Scientist: The target is a short chain dehydrogenase-like proteobacteria domain-containing protein from Erythrobacteraceae, and the binder is an 85-residue minibinder.
Target sequence: MGEARHVDWECQRDLPQGALNAHTFFVSQMLPIVREAIEDAACLSLTVALPPAGSDHDGWRKSLAGDLARTYAPKRVNIAGGEPGAALDRVLDYLKDAPGVTGHYVQAHD
Starting binder sequence: QKESIEEVIFDFLFENDYSESVEKINPNNKKDEKRFKKMKKKYEKGFKKYLKEKKYFSKEFIKEAEKAMKKMLEKDYEALKKLLS

Predicted structure:
């Protein structure tokens, strides 16, 4: 297996309520695992899939996407938000297949 | 210390809000195909200016970087069409 690949990293847990609490929890408990996945030599592109959240979370999600993309360039790193389902799957496919899109946060909408 | 073509492209595209700009185009609208072509030309022109203003990139690097970005933008449009279909 020498082929480079895309990874969808799906958050398996609800995050705490409130933008600051969710941000703090994700960075402390999950981000190290995400970073290990990005750092895998086989990974060229990774999308973090997060649960749906209100617009008060947009700031930390956008900032984190940008920080990860800058840190790991030329690897692409994006963040998607949404309920598991067809809408989220379409967003994940877009982020996987769009070679110029990096550091972006995209919410899935039904 | 030399940057890769991809790093230079991503620095430019990220700094210029490309990902948000592309997402606003609806390729299922005939007028939006024209809008994408205008946007593509805008980013290509801006990227050429960006590369020349750095002054340390060779003519060969600029040529290859422009070629690579054009290809990325074309593929991005096709991916966006699938998202919105």
């Amino acid at each position: 297996m020498g082929e480079a690949r895309h990874v969808d990293w799906e958050c398996q847990r609800d995050l705490p309520q409130g933008a600051l609490n969710a941000h703090t929890f994700f960075v402390s408990q999950m981000l190290p695992i995400v970073r290990e996945a990005i750092e895998d030599a086989a990974c060229l592109s990774l999308t973090v899939a997060l649960p749906p959240a209100g617009s008060d979370h947009d700031g930390w999600r956008k900032s984190l996407a940008g920080d990860l993309a800058r840190t790991y360039a030329p690897k692409r790193v994006n963040i998607a938000g949404g309920e598991p389902g067809a809408a989220l799957d379409r967003v994940l496919d877009y982020l996987k297949d769009a070679p110029g899109v990096t550091g972006h946060y995209v919410q899935a909408h039904d | 210390q030399k940057e890769s073509i991809e790093e230079v492209i991503f620095d430019f595209l990220f700094e210029n809000d490309y990902s948000e700009s592309v997402e606003k185009i609806n390729p299922n609208n005939k007028k939006d195909e024209k809008r994408f072509k205008k946007m593509k030309k805008k980013y290509e022109k801006g990227f050429k200016k960006y590369l020349k203003e750095k002054k340390y990139f060779s003519k060969e690097f600029i040529k290859e970087a422009e070629k690579a970005m054009k290809k990325m933008l074309e593929k991005d449009y096709e991916a966006l069409k699938k998202l919105l279909s």
The complexes are model-built, and how well each mutant binds is predicted by scoring those modelled interfaces; nothing here is measured. The first mutant combines D11R, S19A, K75Q and D76N. In the starting design, the binder's Asp11 on helix 1 has no steady contact, while Ser19 on helix 2 rests against the target's His104. On helix 4, Lys75 sits against the target's Pro99, and Asp76 touches Ala98 and Gly100 and hydrogen-bonds to the backbone of Gly100. What happens?

Colleague: It ranks far worse than the starting design, which remains the current lead. Yet most contacts survive. Ala19 still touches His104 and adds a hydrogen bond from its own backbone, Gln75 stays on Pro99, and Asn76 keeps the bond to Gly100's backbone while its packing moves from Gly100 to Pro99. The binder's Phe10 loses Gly100. These changes don't clearly explain so large a drop, and with four mutations together none can be singled out.

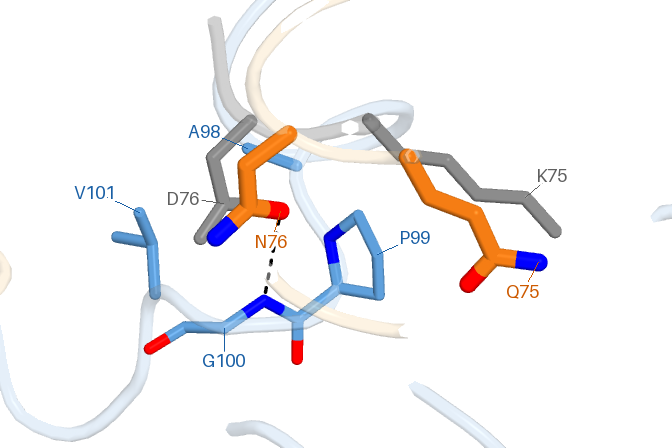
Close-up of D76N and K75Q, with the old side chains in gray, the new ones in orange and the target's Ala98, Pro99, Gly100 and Val101 in blue. Throughout, dashed lines are the polar contacts of just the one model drawn; the description keeps to bonds found in a majority of the models.

Scientist: Next come F10W, S19Q, E23F and D76W. The binder's Phe10, on helix 1, lies against the target's Pro74, Arg76, Gly100 and Thr102. Glu23, on helix 2, hydrogen-bonds to His104 and touches Val106. Ser19 and Asp76 have the contacts you just described for the starting design.

Colleague: This mutant also scores far below the current lead, which doesn't change. Trp10 keeps Pro74, Gly100 and Thr102 but loses Arg76. Gln19 leaves His104 for a hydrogen bond to Arg70, and Phe23 touches Lys62 and His104 without the old hydrogen bond. Trp76 bonds to Tyr94 instead of Gly100's backbone and spreads over Tyr94, Ala98, Gly100 and Val101. So the mutant gains contacts and still does badly by the model. One likely factor is that bulky aromatics replace two acidic side chains that had polar partners, though the mutations can't be separated.

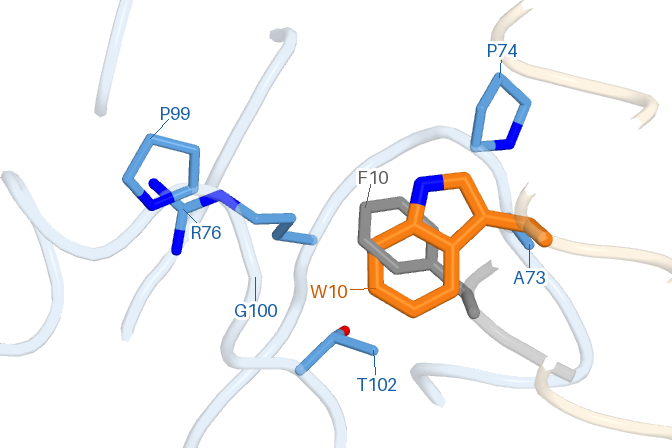
Close-up of F10W with the target's Ala73, Pro74, Arg76, Pro99, Gly100 and Thr102.

Scientist: What about E7D, F10Y, A65I and D76N? Glu7, on the binder's helix 1, touches the target's Pro74, and Ala65, on helix 4, has no steady contact. Phe10 and Asp76 are as in the starting design.

Colleague: It is a far poorer predicted binder, and the current lead stays. The model no longer places the binder dependably, so there are no new contacts worth reading. D76N appears again in a failing group, but that is an association and not proof.

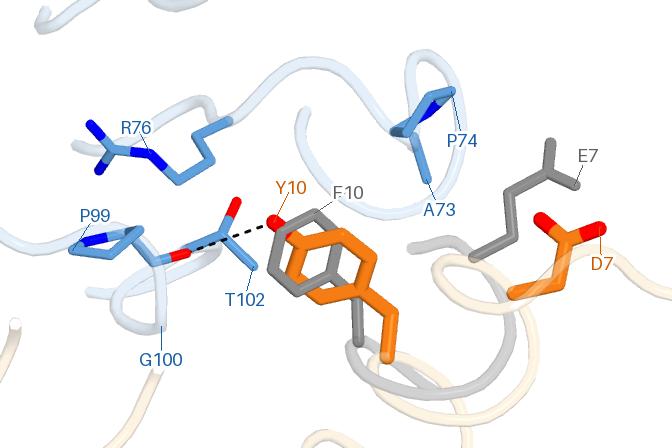
Close-up of F10Y and E7D with the target's Ala73, Pro74, Arg76, Pro99, Gly100 and Thr102.

Scientist: Now a single mutation, S4T. Ser4 is in a loop of the binder and only grazes the target's Pro74.

Colleague: It ranks level with the current lead, so it isn't carried forward. Thr4 grazes Pro74 just as lightly. The two side chains are both small and carry a hydroxyl, which probably explains why so little changes.

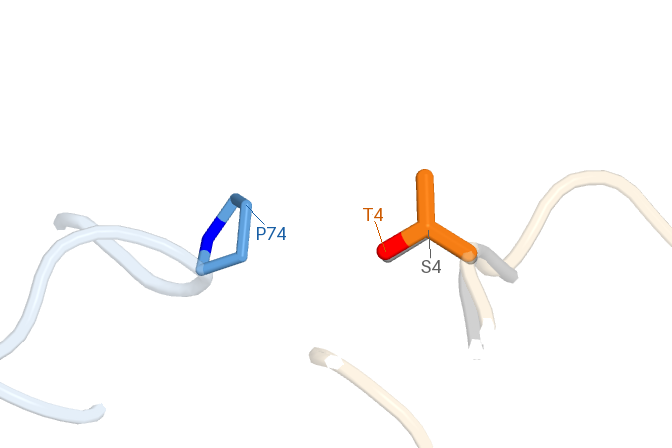
Close-up of S4T with the target's Pro74.

Scientist: E7R reverses the charge at Glu7, the helix 1 residue that lies against the target's Pro74. Does the interface mind?

Colleague: Hardly: the mutant is about as likely to bind as the current lead, by the model, and the lead is kept. Arg7 moves from Pro74 to neighbouring Ala73 and hydrogen-bonds to that residue's backbone. The new contacts may offset the lost one, which suggests that this position doesn't depend on a negative charge.

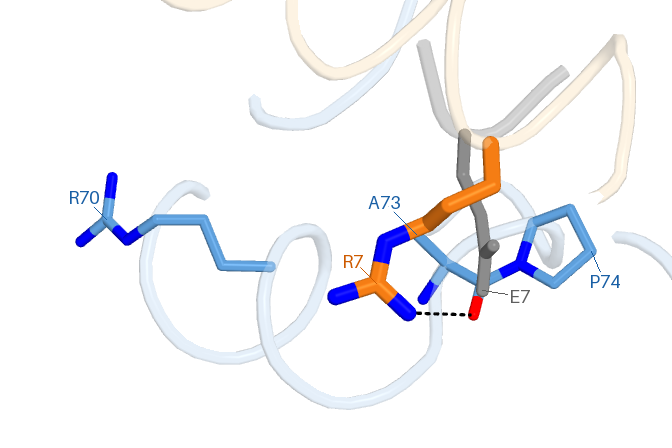
Close-up of E7R with the target's Arg70, Ala73 and Pro74.

Scientist: Y18S removes a large aromatic ring. Tyr18 begins the binder's helix 2 and touches the target's Gly100.

Colleague: The score barely moves, and the current lead stands. Ser18 has no steady contact and the whole pose shifts: the binder's Phe14 reaches Ala73, while Phe10 lets go of Gly100. Tyr18's single contact seems to be worth little here, perhaps because the rest of the interface can adjust.

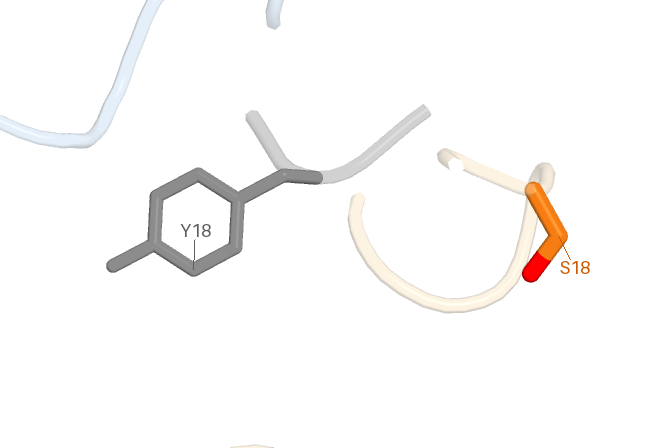
Close-up of Y18S, with the old binder laid onto the new pose; no target residue is close enough to be drawn.

Scientist: The next mutant has F10S, D11N, E20D and D76N. Glu20, on helix 2, sits against the target's His104, and Asp11 has no steady contact. Phe10 still covers Pro74, Arg76, Gly100 and Thr102, and Asp76 still holds Gly100's backbone.

Colleague: It ranks far worse, and the current lead is unchanged. Again the binder has no trustworthy placement, so the new contacts can't be described. Swapping Phe10 for a small polar serine would be expected to cost hydrophobic contact, but D76N and the others came along with it.

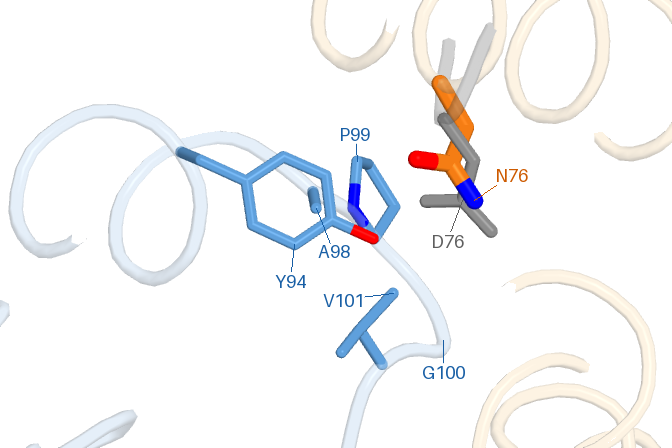
Close-up of D76N with the target's Tyr94, Ala98, Pro99, Gly100 and Val101.

Scientist: D76S tests that helix 4 position alone. Asp76 touches the target's Ala98 and Gly100 and hydrogen-bonds to Gly100's backbone.

Colleague: On its own, this mutation makes a far poorer predicted binder, so the current lead keeps Asp76. The model can't settle on a pose for the mutant. Serine is shorter and uncharged, so it probably can't replace what aspartate does beside Gly100. Here the drop belongs to one mutation.

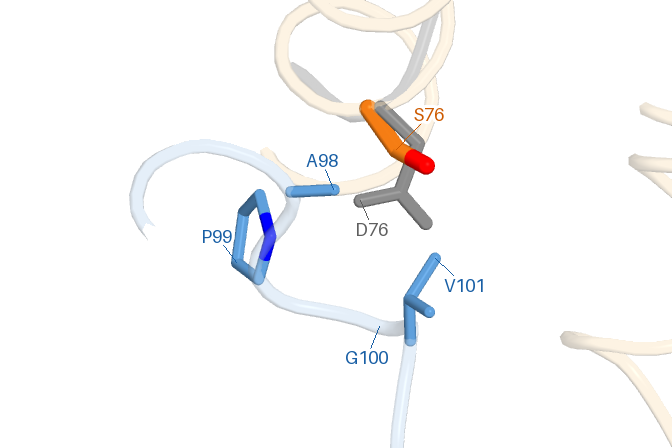
Close-up of D76S with the target's Ala98, Pro99, Gly100 and Val101.

Scientist: F14M trades one hydrophobic side chain for another. Phe14, on the binder's helix 1, lies against the target's Gly66, Arg70 and Gly103.

Colleague: This one scores far above the current lead and replaces it, so Met14 is carried forward. Met14 keeps Arg70, gives up Gly66 and Gly103, and picks up Ala69 and Thr102. Phe10 loses Gly100, evidently at no great cost. A likely reason is that methionine stays hydrophobic while being slimmer and more flexible than a phenyl ring, which may suit this surface better.

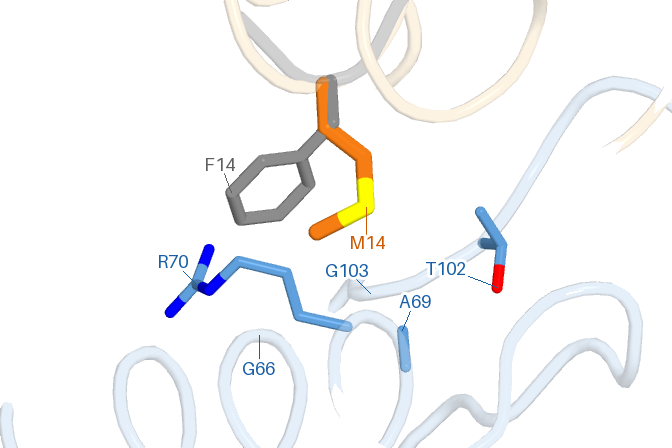
Close-up of F14M with the target's Gly66, Ala69, Arg70, Thr102 and Gly103.

Scientist: With Met14 in place, D17G changes a loop residue of the binder. Asp17 has no steady contact with the target.

Colleague: It ranks about the same, and the current lead stays. Gly17 doesn't touch the target either, which fits the flat result.

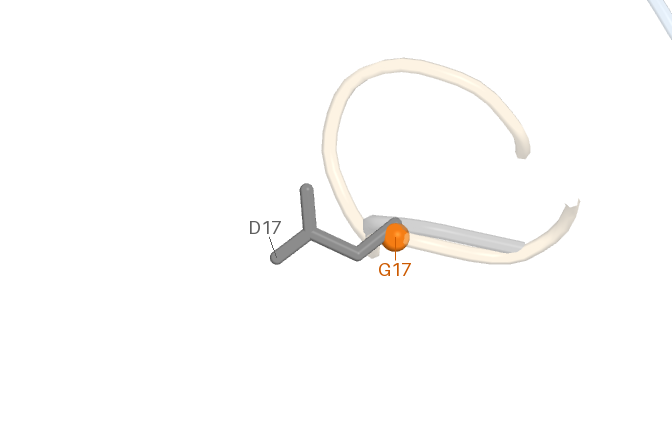
Close-up of D17G; no target residue is close enough to be drawn.

Scientist: L80F enlarges a hydrophobic residue on helix 4. Leu80 rests on the target's Tyr94.

Colleague: The mutant is far less likely to bind, by the model, and the current lead keeps Leu80. Phe80 still meets Tyr94, and Phe10 even regains Gly100, so the contact list doesn't show the problem. Perhaps the larger, rigid ring is harder to accommodate at this spot.

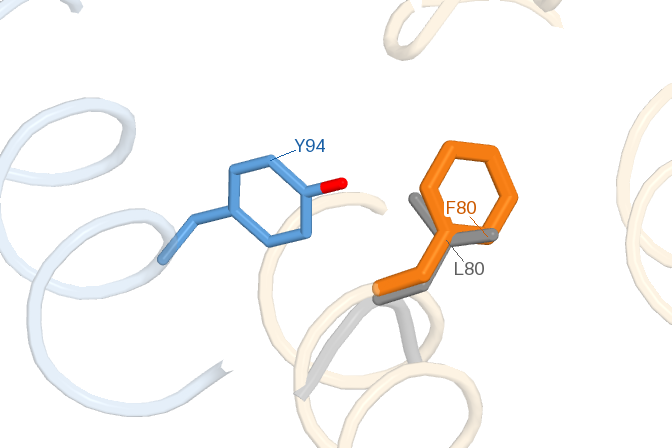
Close-up of L80F with the target's Tyr94.

Scientist: S19R, E20R, E23I and D76Y come together. On the binder's helix 2, Ser19 touches the target's His104, Glu20 just brushes it, and Glu23 both touches it and hydrogen-bonds to it. Asp76 keeps its contacts with Ala98 and Gly100, including the backbone bond.

Colleague: It falls far below the current lead, which is retained. The mutant has no reliable pose. The group removes three acidic side chains and adds two positive ones, a large change in charge that may contribute. D76S alone was already damaging, so the helix 2 mutations can't be judged from this.

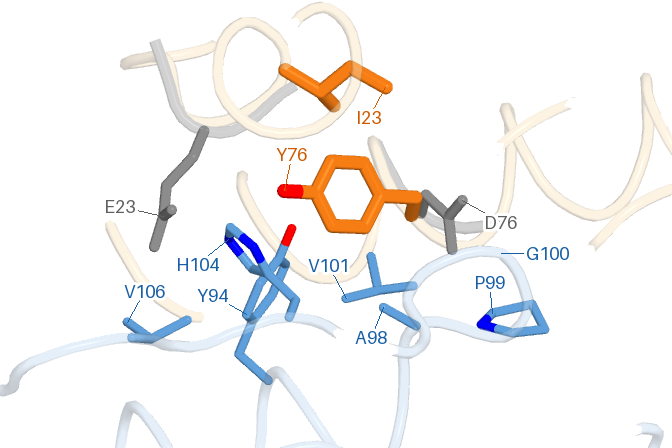
Close-up of D76Y and E23I, with the mutant laid onto the earlier design's pose and the target's Tyr94, Ala98, Pro99, Gly100, Val101, His104 and Val106 drawn.

Scientist: Next are S19A, S21E, E33R and A68E. Ser19 touches the target's His104. Ser21 on helix 2, Glu33 on helix 3 and Ala68 on helix 4 have no steady contact.

Colleague: This mutant ranks better and becomes the current lead, so all four mutations are carried forward with Met14. Ala19 still touches His104, the other three remain clear of the target, and the binder's Leu83 loses Val91. The contacts don't explain the gain, and no single mutation can take the credit.

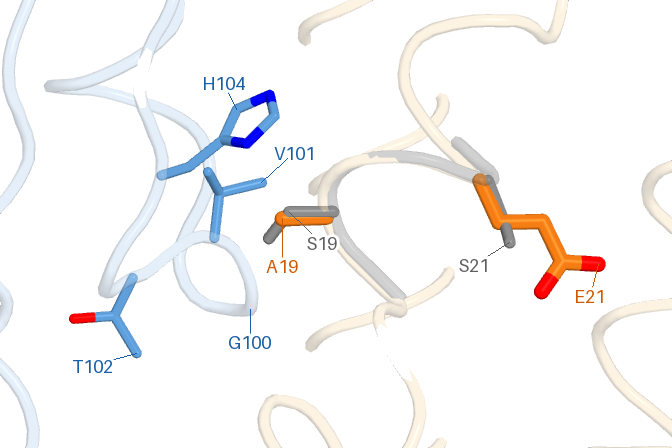
Close-up of S19A and S21E with the target's Gly100, Val101, Thr102 and His104.

Scientist: On that lead, consider E7Y, M14H, L80I and L83Q. Glu7 touches the target's Ala73 and Pro74, Met14 touches Gly66, Ala69, Arg70 and Thr102, and Leu80 sits on Tyr94. Leu83, near the end of helix 4, touches Arg90 and Tyr94.

Colleague: It is a far poorer predicted binder, and the current lead holds. Tyr7 keeps only Ala73, His14 makes just loose contact around Gly66, Arg70, Thr102 and Gly103, Ile80 stays on Tyr94, and Gln83 loses Arg90. Glu23 also stops packing against His104. Putting polar side chains in place of Met14 and Leu83 probably weakens the hydrophobic contact, but the shares can't be divided.

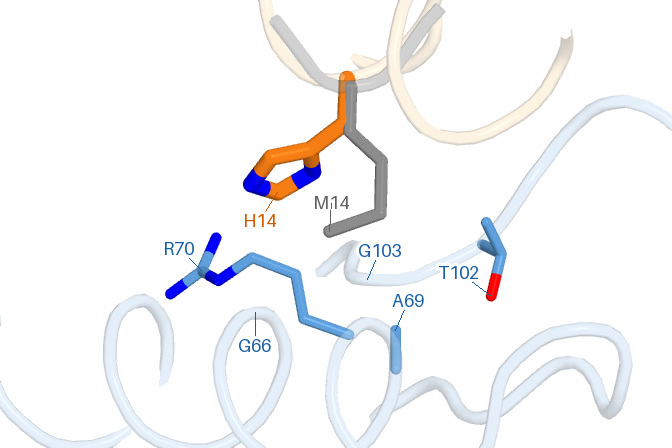
Close-up of M14H with the target's Gly66, Ala69, Arg70, Thr102 and Gly103.

Scientist: E23Q removes a charge and keeps the side chain's size. Glu23 hydrogen-bonds to the target's His104 and touches both His104 and Val106.

Colleague: The two designs score about equally, and the current lead keeps Glu23. Gln23 retains the hydrogen bond to His104 and the contact with Val106, losing only the packing on His104. It seems that a polar side chain of this length is enough, with or without the charge.

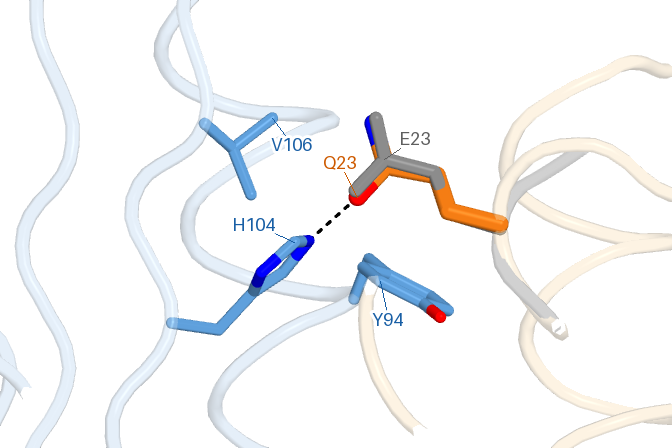
Close-up of E23Q with the target's Tyr94, His104 and Val106.

Scientist: And F10Y, M14Y, E68A and A79R? Phe10 touches the target's Pro74, Arg76 and Thr102, and Met14 has the contacts already given. Glu68 touches nothing, so E68A simply restores the original alanine. Ala79, on helix 4, fits against Tyr94, Asp97 and Ala98.

Colleague: It ranks far worse, and the current lead is not replaced. Tyr10 keeps its neighbours and adds a hydrogen bond to Pro99's backbone. Tyr14 loses Ala69 and Thr102 but gains Gly103. Arg79 bonds to Asp97's backbone, yet the binder's Lys82 loses its salt bridge with Asp97, and Glu23 loses its packing on His104. The large, positive Arg79 may disturb Lys82, though the group doesn't isolate it.

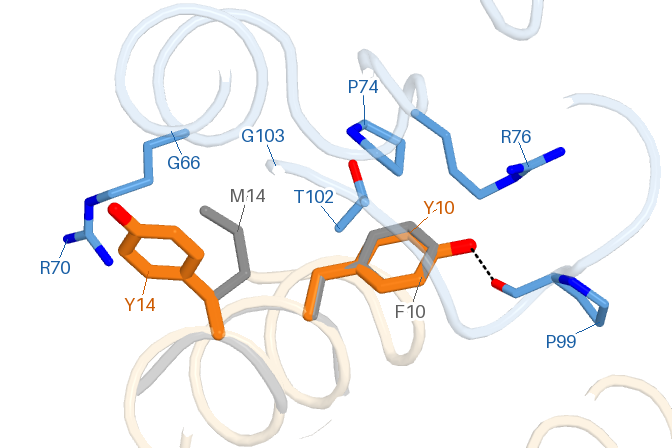
Close-up of F10Y and M14Y with the target's Gly66, Arg70, Pro74, Arg76, Pro99, Thr102 and Gly103.

Scientist: Which design is best overall, then?

Colleague: The one carrying F14M, S19A, S21E, E33R and A68E. It ranks far better than the starting design, and its predicted interface is confident.
Final binder sequence: QKESIEEVIFDFLMENDYAEEVEKINPNNKKDRKRFKKMKKKYEKGFKKYLKEKKYFSKEFIKEAEKEMKKMLEKDYEALKKLLS

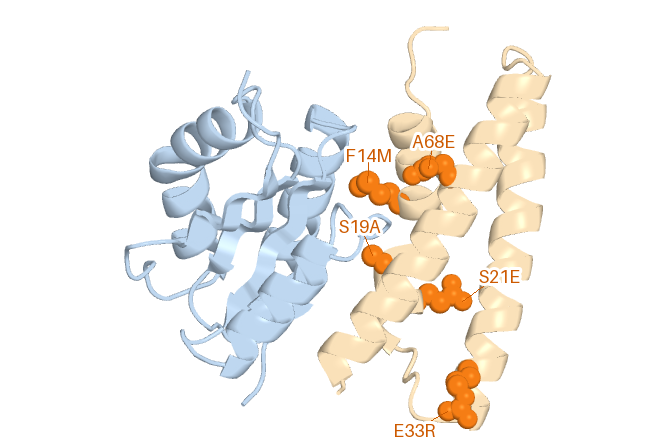
The whole final complex, with the target in pale blue, the binder in pale orange and the side chains that differ from the start as orange spheres.

Scientist: So what does this target want from a binder?

Colleague: The predictions favor an acidic side chain at position 76, beside the target's Gly100. Serine alone is very damaging there, and every group that replaces Asp76 does badly, even when asparagine keeps the hydrogen bond. At position 14, facing Gly66, Ala69, Arg70 and Thr102, they favor a flexible hydrophobic residue: methionine clearly beats phenylalanine, while histidine and tyrosine appear only in failing groups.

Against Tyr94, leucine at position 80 is the safe choice. Phenylalanine alone is much worse, and isoleucine is unproven because it was tried only in a group. Keeping Leu83 hydrophobic, Ala79 small and Lys82 paired with Asp97 is sensible, but the evidence comes from mixed mutants. The same caution applies to Phe10, whose replacements all came in failing groups.

Near His104, position 23 accepts glutamate or glutamine, so keep it polar. Alanine at 19 is compatible with the best design, but its own effect is unknown. Positions 4, 7, 17 and 18 tolerate the single mutations tried, so they offer freedom and little leverage. Above all, avoid judging a mutation by how many contacts it adds: Trp76 gains several in a mutant that ranks far worse, and Phe80 keeps its contact and still fares badly.